Engineer: The target is a DUF5082 domain-containing protein from Shouchella: MSDLQSVIQSMREVQQRLDNSSKTIFGLAKAKAESEKAYKIALRQEILTLKAAGHPATLILELAKGNEKIASLRLDRDIARETYKAGLDAMNNLRTEASLLQSILRWQNDMGS

The starting binder is a nanobody, numbered sequentially along its chain: QVQLVESGGGSVQAGGSLRLSCAASGTSAYNLLTGWFRQAPGKEREGVAALMARIKFTYYADSVKGRFTVSLDNAKNTVYLQMNSLKPEDTALYYCAAGPILRGFSGVFEGFDYWGQGTQVTVSA

The predicted pose of the binder on its target:
């Protein structure tokens, strides 16, 4: 019976962590979207600048991506993407833990009935 | 070696404002998850605000949303917590904290490795 109380406590803690993770994931999704937007806008502007300067069309994209500002924004986008993926992975781990705890509670209740 | 030093705590009347500072050294706060926690007497420590400056991510606890603002002055490597419309229930010892952005992320208020000593905030009715 103390084991059952421990499992119930663990389930409540997992539920709270899931609620917090759900609220966090929306912020991370926004950060991912905003960083992608900032990168794409800056990249397009650099492409137009290189085009106006007469660079060959076949090289413009690679030249633009090599620009220090553009590369920094690409890194920001990549970091935001990976942070979002880490948030999703954390939520999946919590769901797995909750599922295990639920199965333990069901088994305990069946044995007690 | 990351070190965090808080300052700016004090006493204020309800409805007033304070700005807490967290001077970071040993690394750039721009590349970290940084945040503020608080602990009132007899209560558990709770997360208040978090910032990932590099990706422009902020998060606030529901109890402070709209009243508190977290920010970074990158030139001074200093994280701020601007606290407005303070209430007596905001009275607590406030801690600055930091951790890596990508390690073991399971929630914005988890994964903090480095902690300051805390600064007291007291809000009178």
């Amino acid at each position: 019976m103390s084991d059952l109380q421990s499992v119930i406590q663990s389930m409540r803690e997992v539920q709270q962590r899931l609620d917090n993770s759900s609220k966090t994931i929306f912020g991370l999704a926004k950060a991912k979207a905003e960083s992608e937007k900032a990168y794409k806008i800056a990249l397009r502007q650099e492409i137009l600048t290189l085009k106006a300067a007469g660079h060959p069309a076949t090289l413009i994209l690679e030249l633009a991506k090599g620009n220090e500002k553009i590369a920094s924004l690409r890194l920001d986008r990549d970091i935001a993407r990976e942070t979002y993926k880490a948030g999703l992975d954390a939520m999946n781990n919590l769901r797995t833990e909750a599922s295990l705890l639920q199965s333990i509670l069901r088994w305990q209740n069946d044995m007690g009935s | 070696q990351v070190q965090l030093v808080e300052s700016g705590g004090g006493s204020v009347q309800a409805g007033g404002s304070l700005r807490l500072s967290c001077a970071a050294s040993g690394t750039s706060a721009y590349n970290l998850l940084t945040g503020w926690f608080r602990q009132a007497p007899g209560k558990e420590r709770e997360g208040v605000a978090a910032l990932m400056a590099r990706i422009k991510f902020t998060y606030y606890a529901d109890s402070v949303k709209g009243r508190f603002t977290v920010s970074l002055d990158n030139a001074k490597n200093t994280v701020y917590l601007q606290m407005n419309s303070l209430k007596p229930e905001d009275t607590a010892l406030y801690y600055c904290a930091a951790g890596p952005i990508l390690r073991g992320f399971s929630g914005v208020f988890e994964g903090f490795d480095y902690w300051g000593q805390g600064t007291q905030v007291t809000v009178s009715a």

Where do they meet?

Analyst: On a helical face spanning target residues Arg17 to Ala31 and Ser72 to Leu94. The binder's CDR2 and CDR3 supply mostly hydrophobic contacts, while its Arg54 and Glu110 form salt bridges with target Asp76 and Arg17. All structures and binding effects here are computed, not measured. Each step alters the reference, meaning the best binder so far.

Engineer: What does p.Met52Tyr/p.Ile55Tyr/p.Ile101Thr/p.Val108Gln do?

Analyst: It ranks far lower, with no reliable placement on the target. In the reference, Met52, Ile55 and Ile101 gather around target Thr83, and Val108 meets target Thr24. Bulky rings and polar groups may fit these patches poorly, but no single replacement can be blamed.

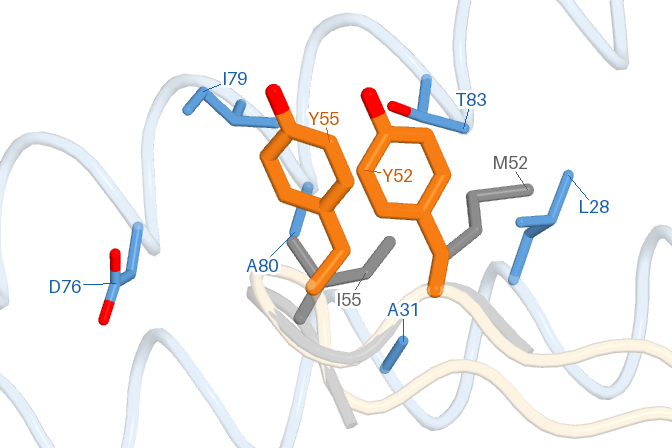
Replacements p.Ile55Tyr/p.Met52Tyr, overlaid on the earlier pose near target Ile79, Ala80 and Thr83, with old side chains gray, new ones orange and target residues blue. Each close-up shows one of several predicted models, with close polar atoms joined by dashes; the text goes by what most predictions agree on, which may be fewer bonds.

Engineer: And p.Ile101Val/p.Gly107Pro, in CDR3?

Analyst: The pair is predicted to be tolerated, without gain, so the reference stays. Gly107 only grazes target Ser21, whereas proline rests against target Thr24. However, Phe105 loses that threonine and the shorter Val101 loosens from target Thr83, so the effects may cancel.

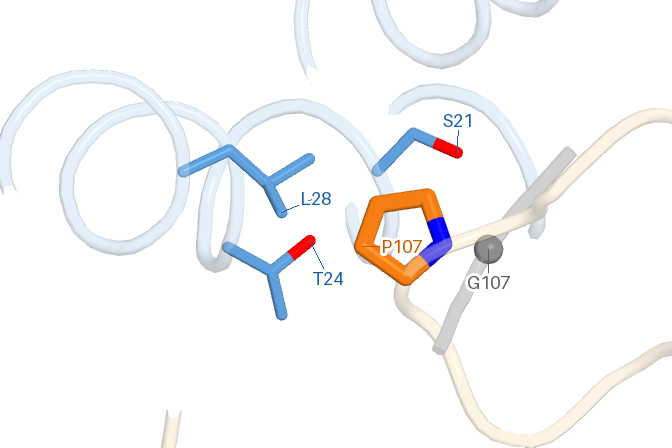
Replacement p.Gly107Pro with target Ser21, Thr24 and Leu28.

Engineer: What about p.Pro100Asp/p.Gly107Pro?

Analyst: This ranks higher and becomes the reference. Pro107 now lies against target Ala90 and Leu94, nonpolar partners suited to its ring. Ile101 gains target Ile79 and Val108 gains target Ser21, though Met52 leaves target Thr83. Neither residue at binder position 100 holds a lasting contact, so moving the proline along the loop may help by reshaping it.

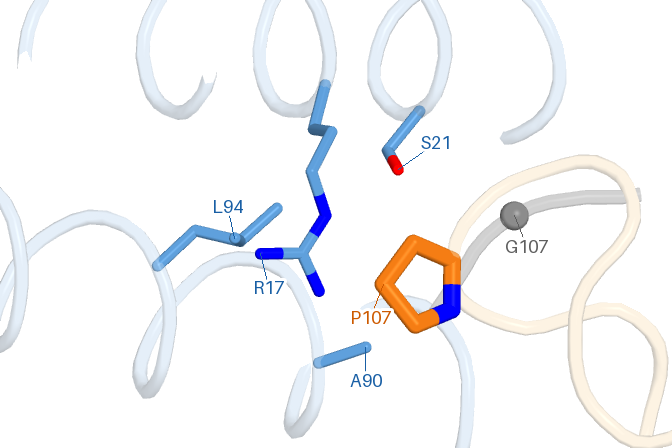
Replacement p.Gly107Pro with target Arg17, Ser21, Ala90 and Leu94.

Engineer: How does p.Ile55Val/p.Phe57Ile/p.Phe105Gly/p.Pro107Asn fare?

Analyst: It is predicted to be severely damaging, and the pose becomes uncertain. The reference sets Ile55 against target Ile79, Ala80 and Thr83, Phe57 against target Gly27 and Leu28, and Phe105 against target Thr24. Shrinking them while making position 107 polar probably removes too much hydrophobic surface.

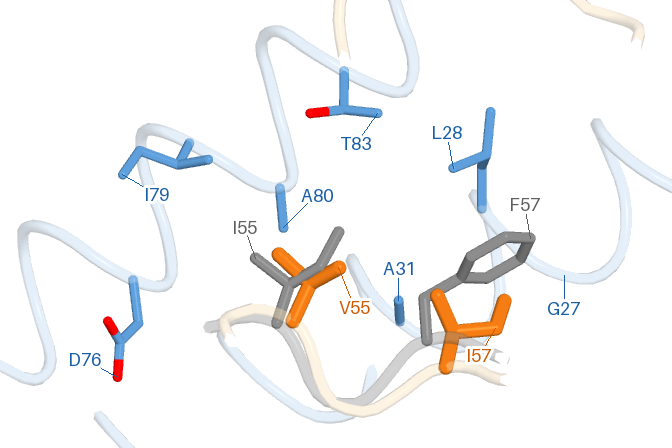
Replacements p.Ile55Val/p.Phe57Ile with target Gly27, Leu28, Ile79, Ala80 and Thr83.

Engineer: And p.Tyr30Phe/p.Arg54Ser/p.Leu102Met/p.Val108Phe?

Analyst: The set ranks far lower and yields no dependable pose. Serine cannot reproduce Arg54's salt bridge to target Asp76, and phenylalanine may crowd Val108's place beside target Asn20, Ser21 and Thr24. Tyr30, in CDR1, and Leu102 have only marginal contacts to lose.

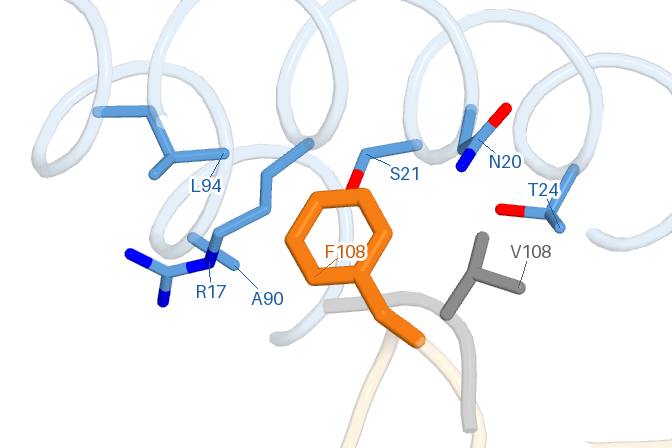
Replacement p.Val108Phe, overlaid on the earlier pose near target Asn20, Ser21 and Thr24.

Engineer: What happens with p.Phe57Ile/p.Phe105Gln?

Analyst: The pair is predicted to destabilize the complex. Ile57 keeps target Leu28 but trades Gly27 for Ala31. Gln105 makes a backbone hydrogen bond with target Thr24 in place of ring packing, and Ile55 and Val108 also lose contacts. Flat rings may cover these small target residues better.

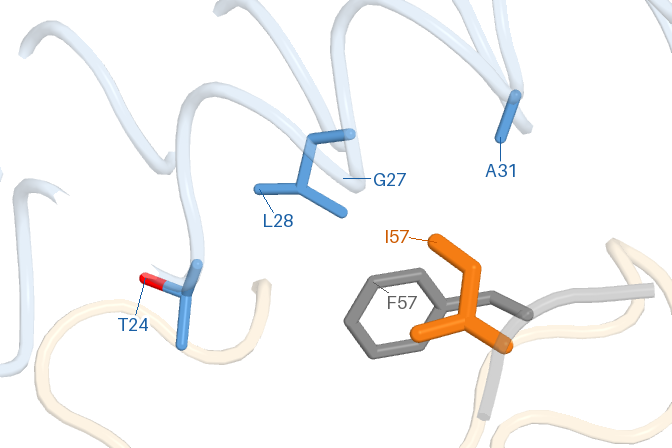
Replacement p.Phe57Ile with target Gly27, Leu28 and Ala31.

Engineer: And p.Ile55Asn alone?

Analyst: It ranks far lower, with no trustworthy pose. Asparagine is close to isoleucine in size, but its amide needs hydrogen-bond partners. The largely nonpolar patch of target Ile79, Ala80 and Thr83 probably offers too few to repay burying it.

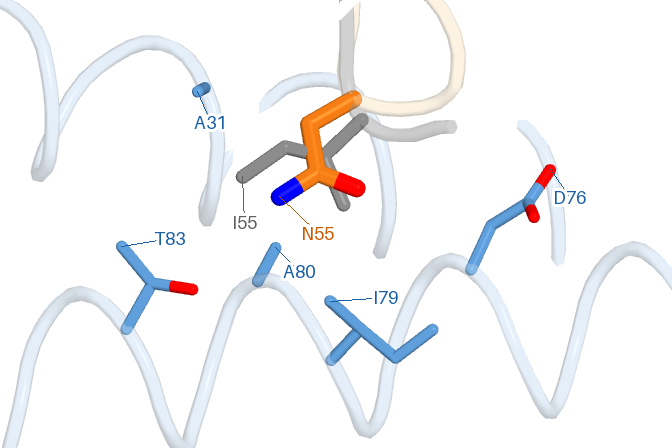
Replacement p.Ile55Asn with target Ile79, Ala80 and Thr83.

Engineer: What comes of p.Leu102Ile/p.Pro107Gly?

Analyst: It is predicted to be damaging. Ile102 reaches target Leu28 and Met52 recovers target Thr83, but position 107 exchanges packing against target Ala90 and Leu94 for a backbone hydrogen bond with Ser21. Ile101 and Val108 also lose their recently gained contacts, suggesting that the proline helps organize the loop.

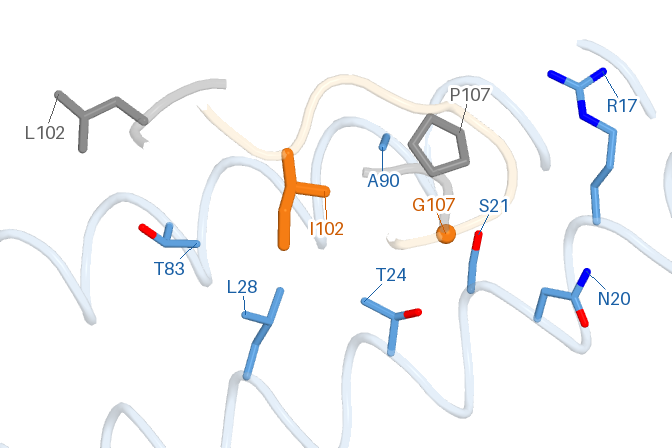
Replacements p.Pro107Gly/p.Leu102Ile with target Ser21, Leu28 and Ala90.

Engineer: How about p.Val108Asn/p.Glu110Gln?

Analyst: That ranks lower, and the binder shifts. Neutral Gln110 loses the salt bridge to target Arg17, while Asn108 leaves target Asn20, Ser21 and Thr24 and merely brushes Ala90. Ile55, Phe57 and Pro107 lose some of their partners too. Either replacement could be responsible.

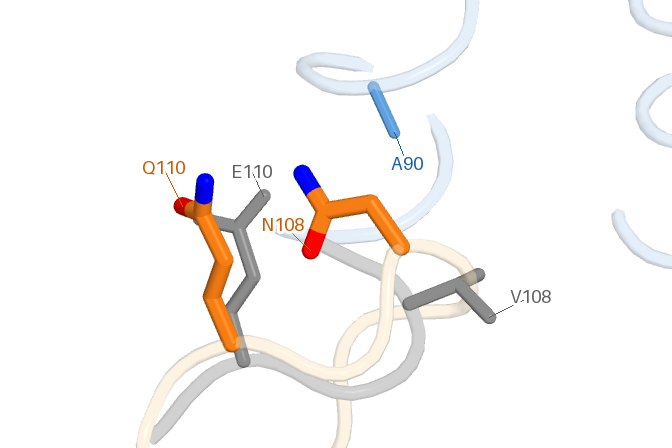
Replacements p.Val108Asn/p.Glu110Gln near target Ala90, with the old binder overlaid on the new pose.

Engineer: And p.Val108Pro?

Analyst: Predicted to stabilize the complex, it becomes the reference. Proline keeps target Asn20 and Thr24 but gives up Ser21. Binder Ser106 now hydrogen-bonds to that serine and meets target Gly87, and Met52 returns to target Thr83. Consecutive prolines restrict the backbone, which plausibly positions the neighboring residues better.

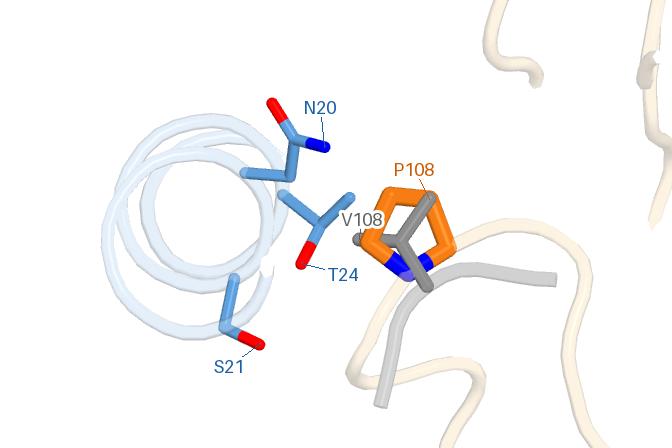
Replacement p.Val108Pro with target Asn20, Ser21 and Thr24.

Engineer: What does p.Met52Ile/p.Asp100Ser/p.Ser106Lys/p.Pro107Gly give?

Analyst: A much lower rank and no convincing pose. Lysine puts a long, charged chain where Ser106 fits between target Ser21 and Gly87. Glycine removes the ring of Pro107, which in this reference touches target Arg17 and Leu94. Both are plausible causes, though the other replacements may contribute.

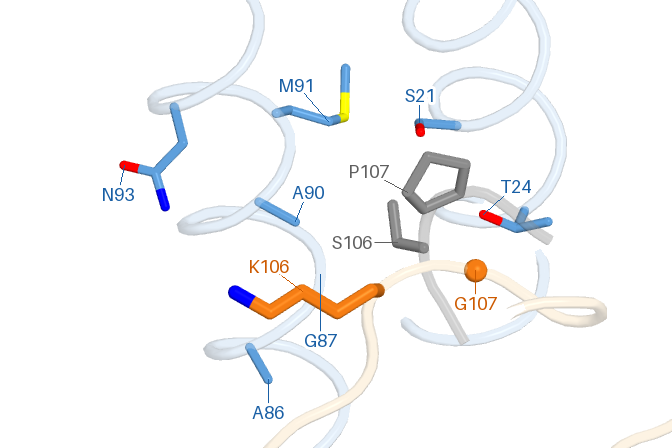
Replacements p.Ser106Lys/p.Pro107Gly, overlaid on the earlier pose near target Ser21, Gly87 and Ala90.

Engineer: And p.Leu102Thr/p.Ser106Ile?

Analyst: The ranking is essentially unchanged, so neither is kept. Ile106 gives up serine's hydrogen bond but nestles among target Ser21, Thr24, Leu28, Gly87 and Ala90. Thr102 retains only a faint touch on target Ala86. That loss might offset the added packing, but the contacts do not settle it.

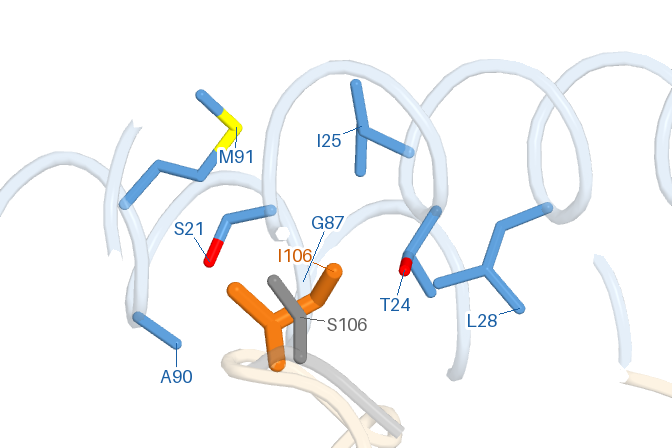
Replacement p.Ser106Ile with target Ser21, Thr24, Leu28, Gly87 and Ala90.

Engineer: What about p.Tyr30Arg?

Analyst: It is predicted to be tolerated, with no advantage, and the reference stands. Arginine, like tyrosine, only skims target Asp76. Opposite charges are nearby, yet no salt bridge appears.

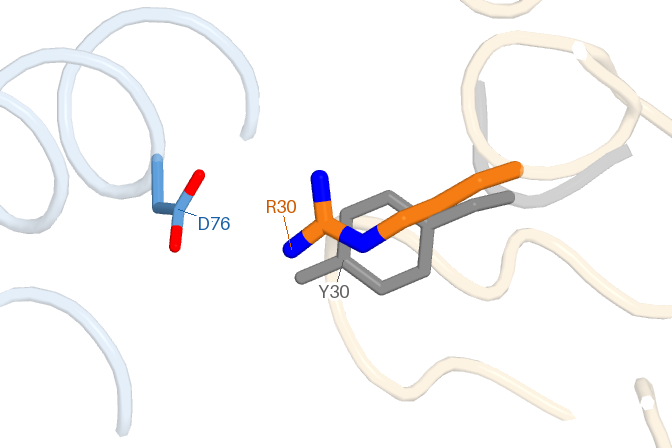
Replacement p.Tyr30Arg with target Asp76.

Engineer: How does p.Arg54Thr/p.Pro108Ile come out?

Analyst: It is predicted to destabilize the complex greatly, leaving the pose unresolved. Threonine lacks both the charge that pairs Arg54 with target Asp76 and the long stem lying along target Leu75 and Ile79. Isoleucine also removes proline's backbone constraint beside target Asn20 and Thr24.

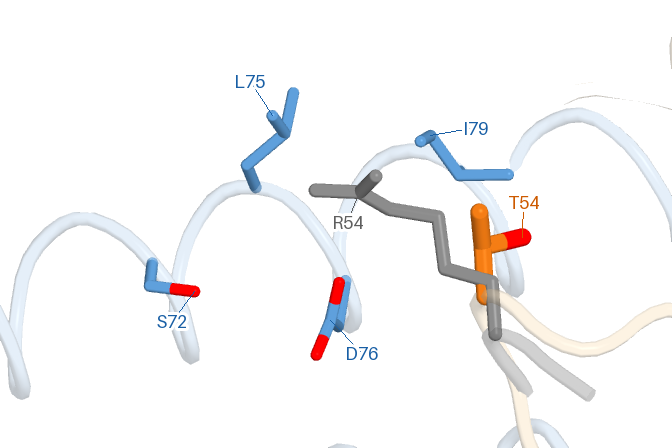
Replacement p.Arg54Thr with target Leu75, Asp76 and Ile79.

Engineer: And p.Tyr30Ile/p.Arg54Ala/p.Gly104Leu/p.Pro107Gly?

Analyst: This ranks far lower, without a credible pose. The Arg54 salt bridge and Pro107 ring both go, and leucine may not fit where Gly104 lies near target Leu28, Thr83, Ala86 and Gly87. Every variant lacking Arg54 so far ranks poorly, although none changes it alone.

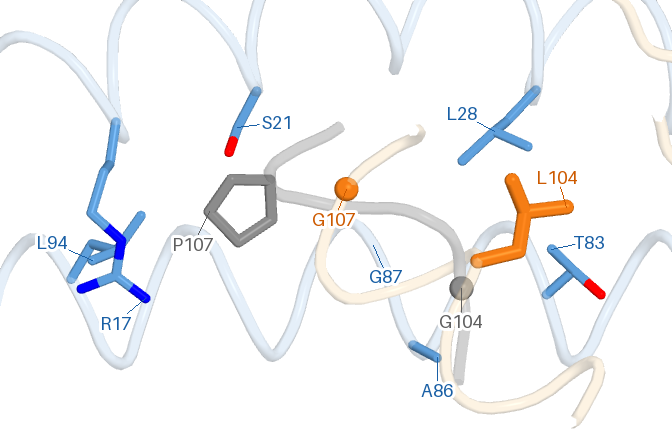
Replacements p.Gly104Leu/p.Pro107Gly, overlaid on the earlier pose near target Arg17, Leu28, Gly87 and Leu94.

Engineer: What about p.Thr34Val/p.Ile101Val/p.Ser106Ile/p.Gly111Asn?

Analyst: The combination is predicted to be advantageous and becomes the reference. Ile106 spans the helices, contacting target Ser21, Thr24, Ile25, Leu28, Gly87 and Ala90. Val101 loosens from target Ile79, and binder positions 34 and 111 have no persistent contact before or after. Filling that hollow plausibly helps, but Ile106 brings no gain alongside Thr102, so it cannot take sole credit.

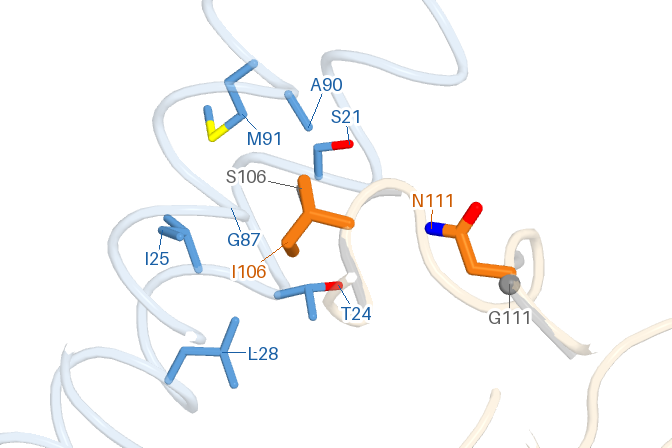
Replacements p.Ser106Ile/p.Gly111Asn with target Ser21, Thr24, Ile25, Leu28, Gly87 and Ala90.

Engineer: And p.Tyr30Asn/p.Met52Ala/p.Phe57Leu/p.Phe105Thr?

Analyst: It is predicted to be very damaging, and no firm pose emerges. Smaller side chains replace Met52 at target Thr83, Phe57 at target Gly27 and Leu28, and Phe105 at target Thr24, probably thinning the packing across the site.

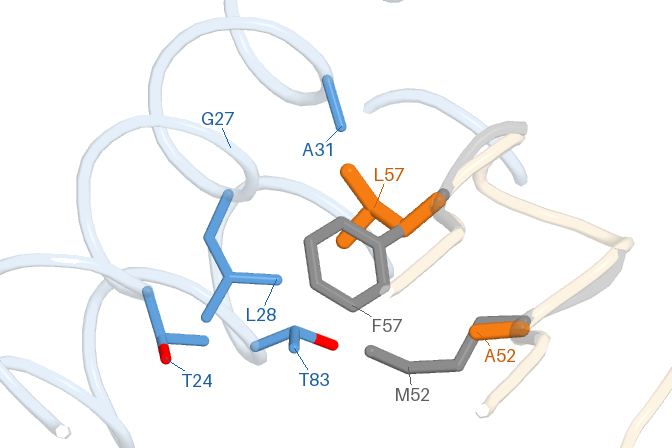
Replacements p.Phe57Leu/p.Met52Ala, overlaid on the earlier pose near target Gly27, Leu28 and Thr83.

Engineer: Which design is best overall?

Analyst: The one carrying p.Thr34Val/p.Pro100Asp/p.Ile101Val/p.Ser106Ile/p.Gly107Pro/p.Val108Pro/p.Gly111Asn. It ranks far higher than the start, with a confidently predicted interface: QVQLVESGGGSVQAGGSLRLSCAASGTSAYNLLVGWFRQAPGKEREGVAALMARIKFTYYADSVKGRFTVSLDNAKNTVYLQMNSLKPEDTALYYCAAGDVLRGFIPPFENFDYWGQGTQVTVSA

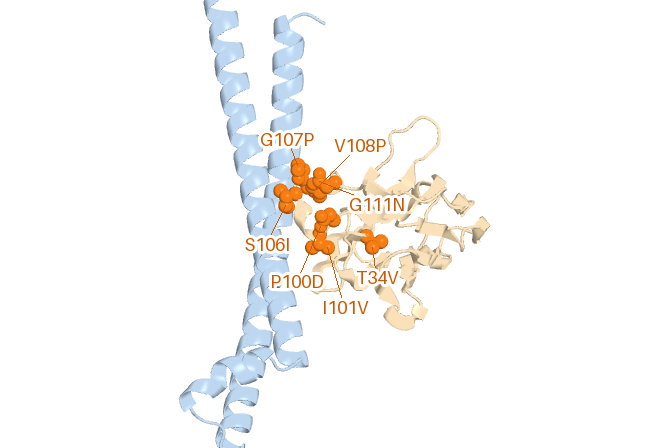
The final complex, with the target pale blue, the binder pale orange and side chains that differ from the start as orange spheres.

Engineer: What does this target want from a binder?

Analyst: The predictions favor a hydrophobic center flanked by salt bridges. In CDR2, that means Ile55 against target Ile79, Ala80 and Thr83, with Met52 alongside, and aromatic Phe57 over target Gly27 and Leu28. In CDR3, Phe105 covers target Thr24, Ile106 fills the hollow between helices, and Pro107 and Pro108 probably stiffen the loop. Binder Arg54 and Glu110 pair with target Asp76 and Arg17.

The predictions disfavor a polar amide at binder position 55 and, less certainly because those replacements come in groups, losing either charge, shrinking the aromatic residues, returning position 107 to glycine, or putting bulky or polar side chains at 108.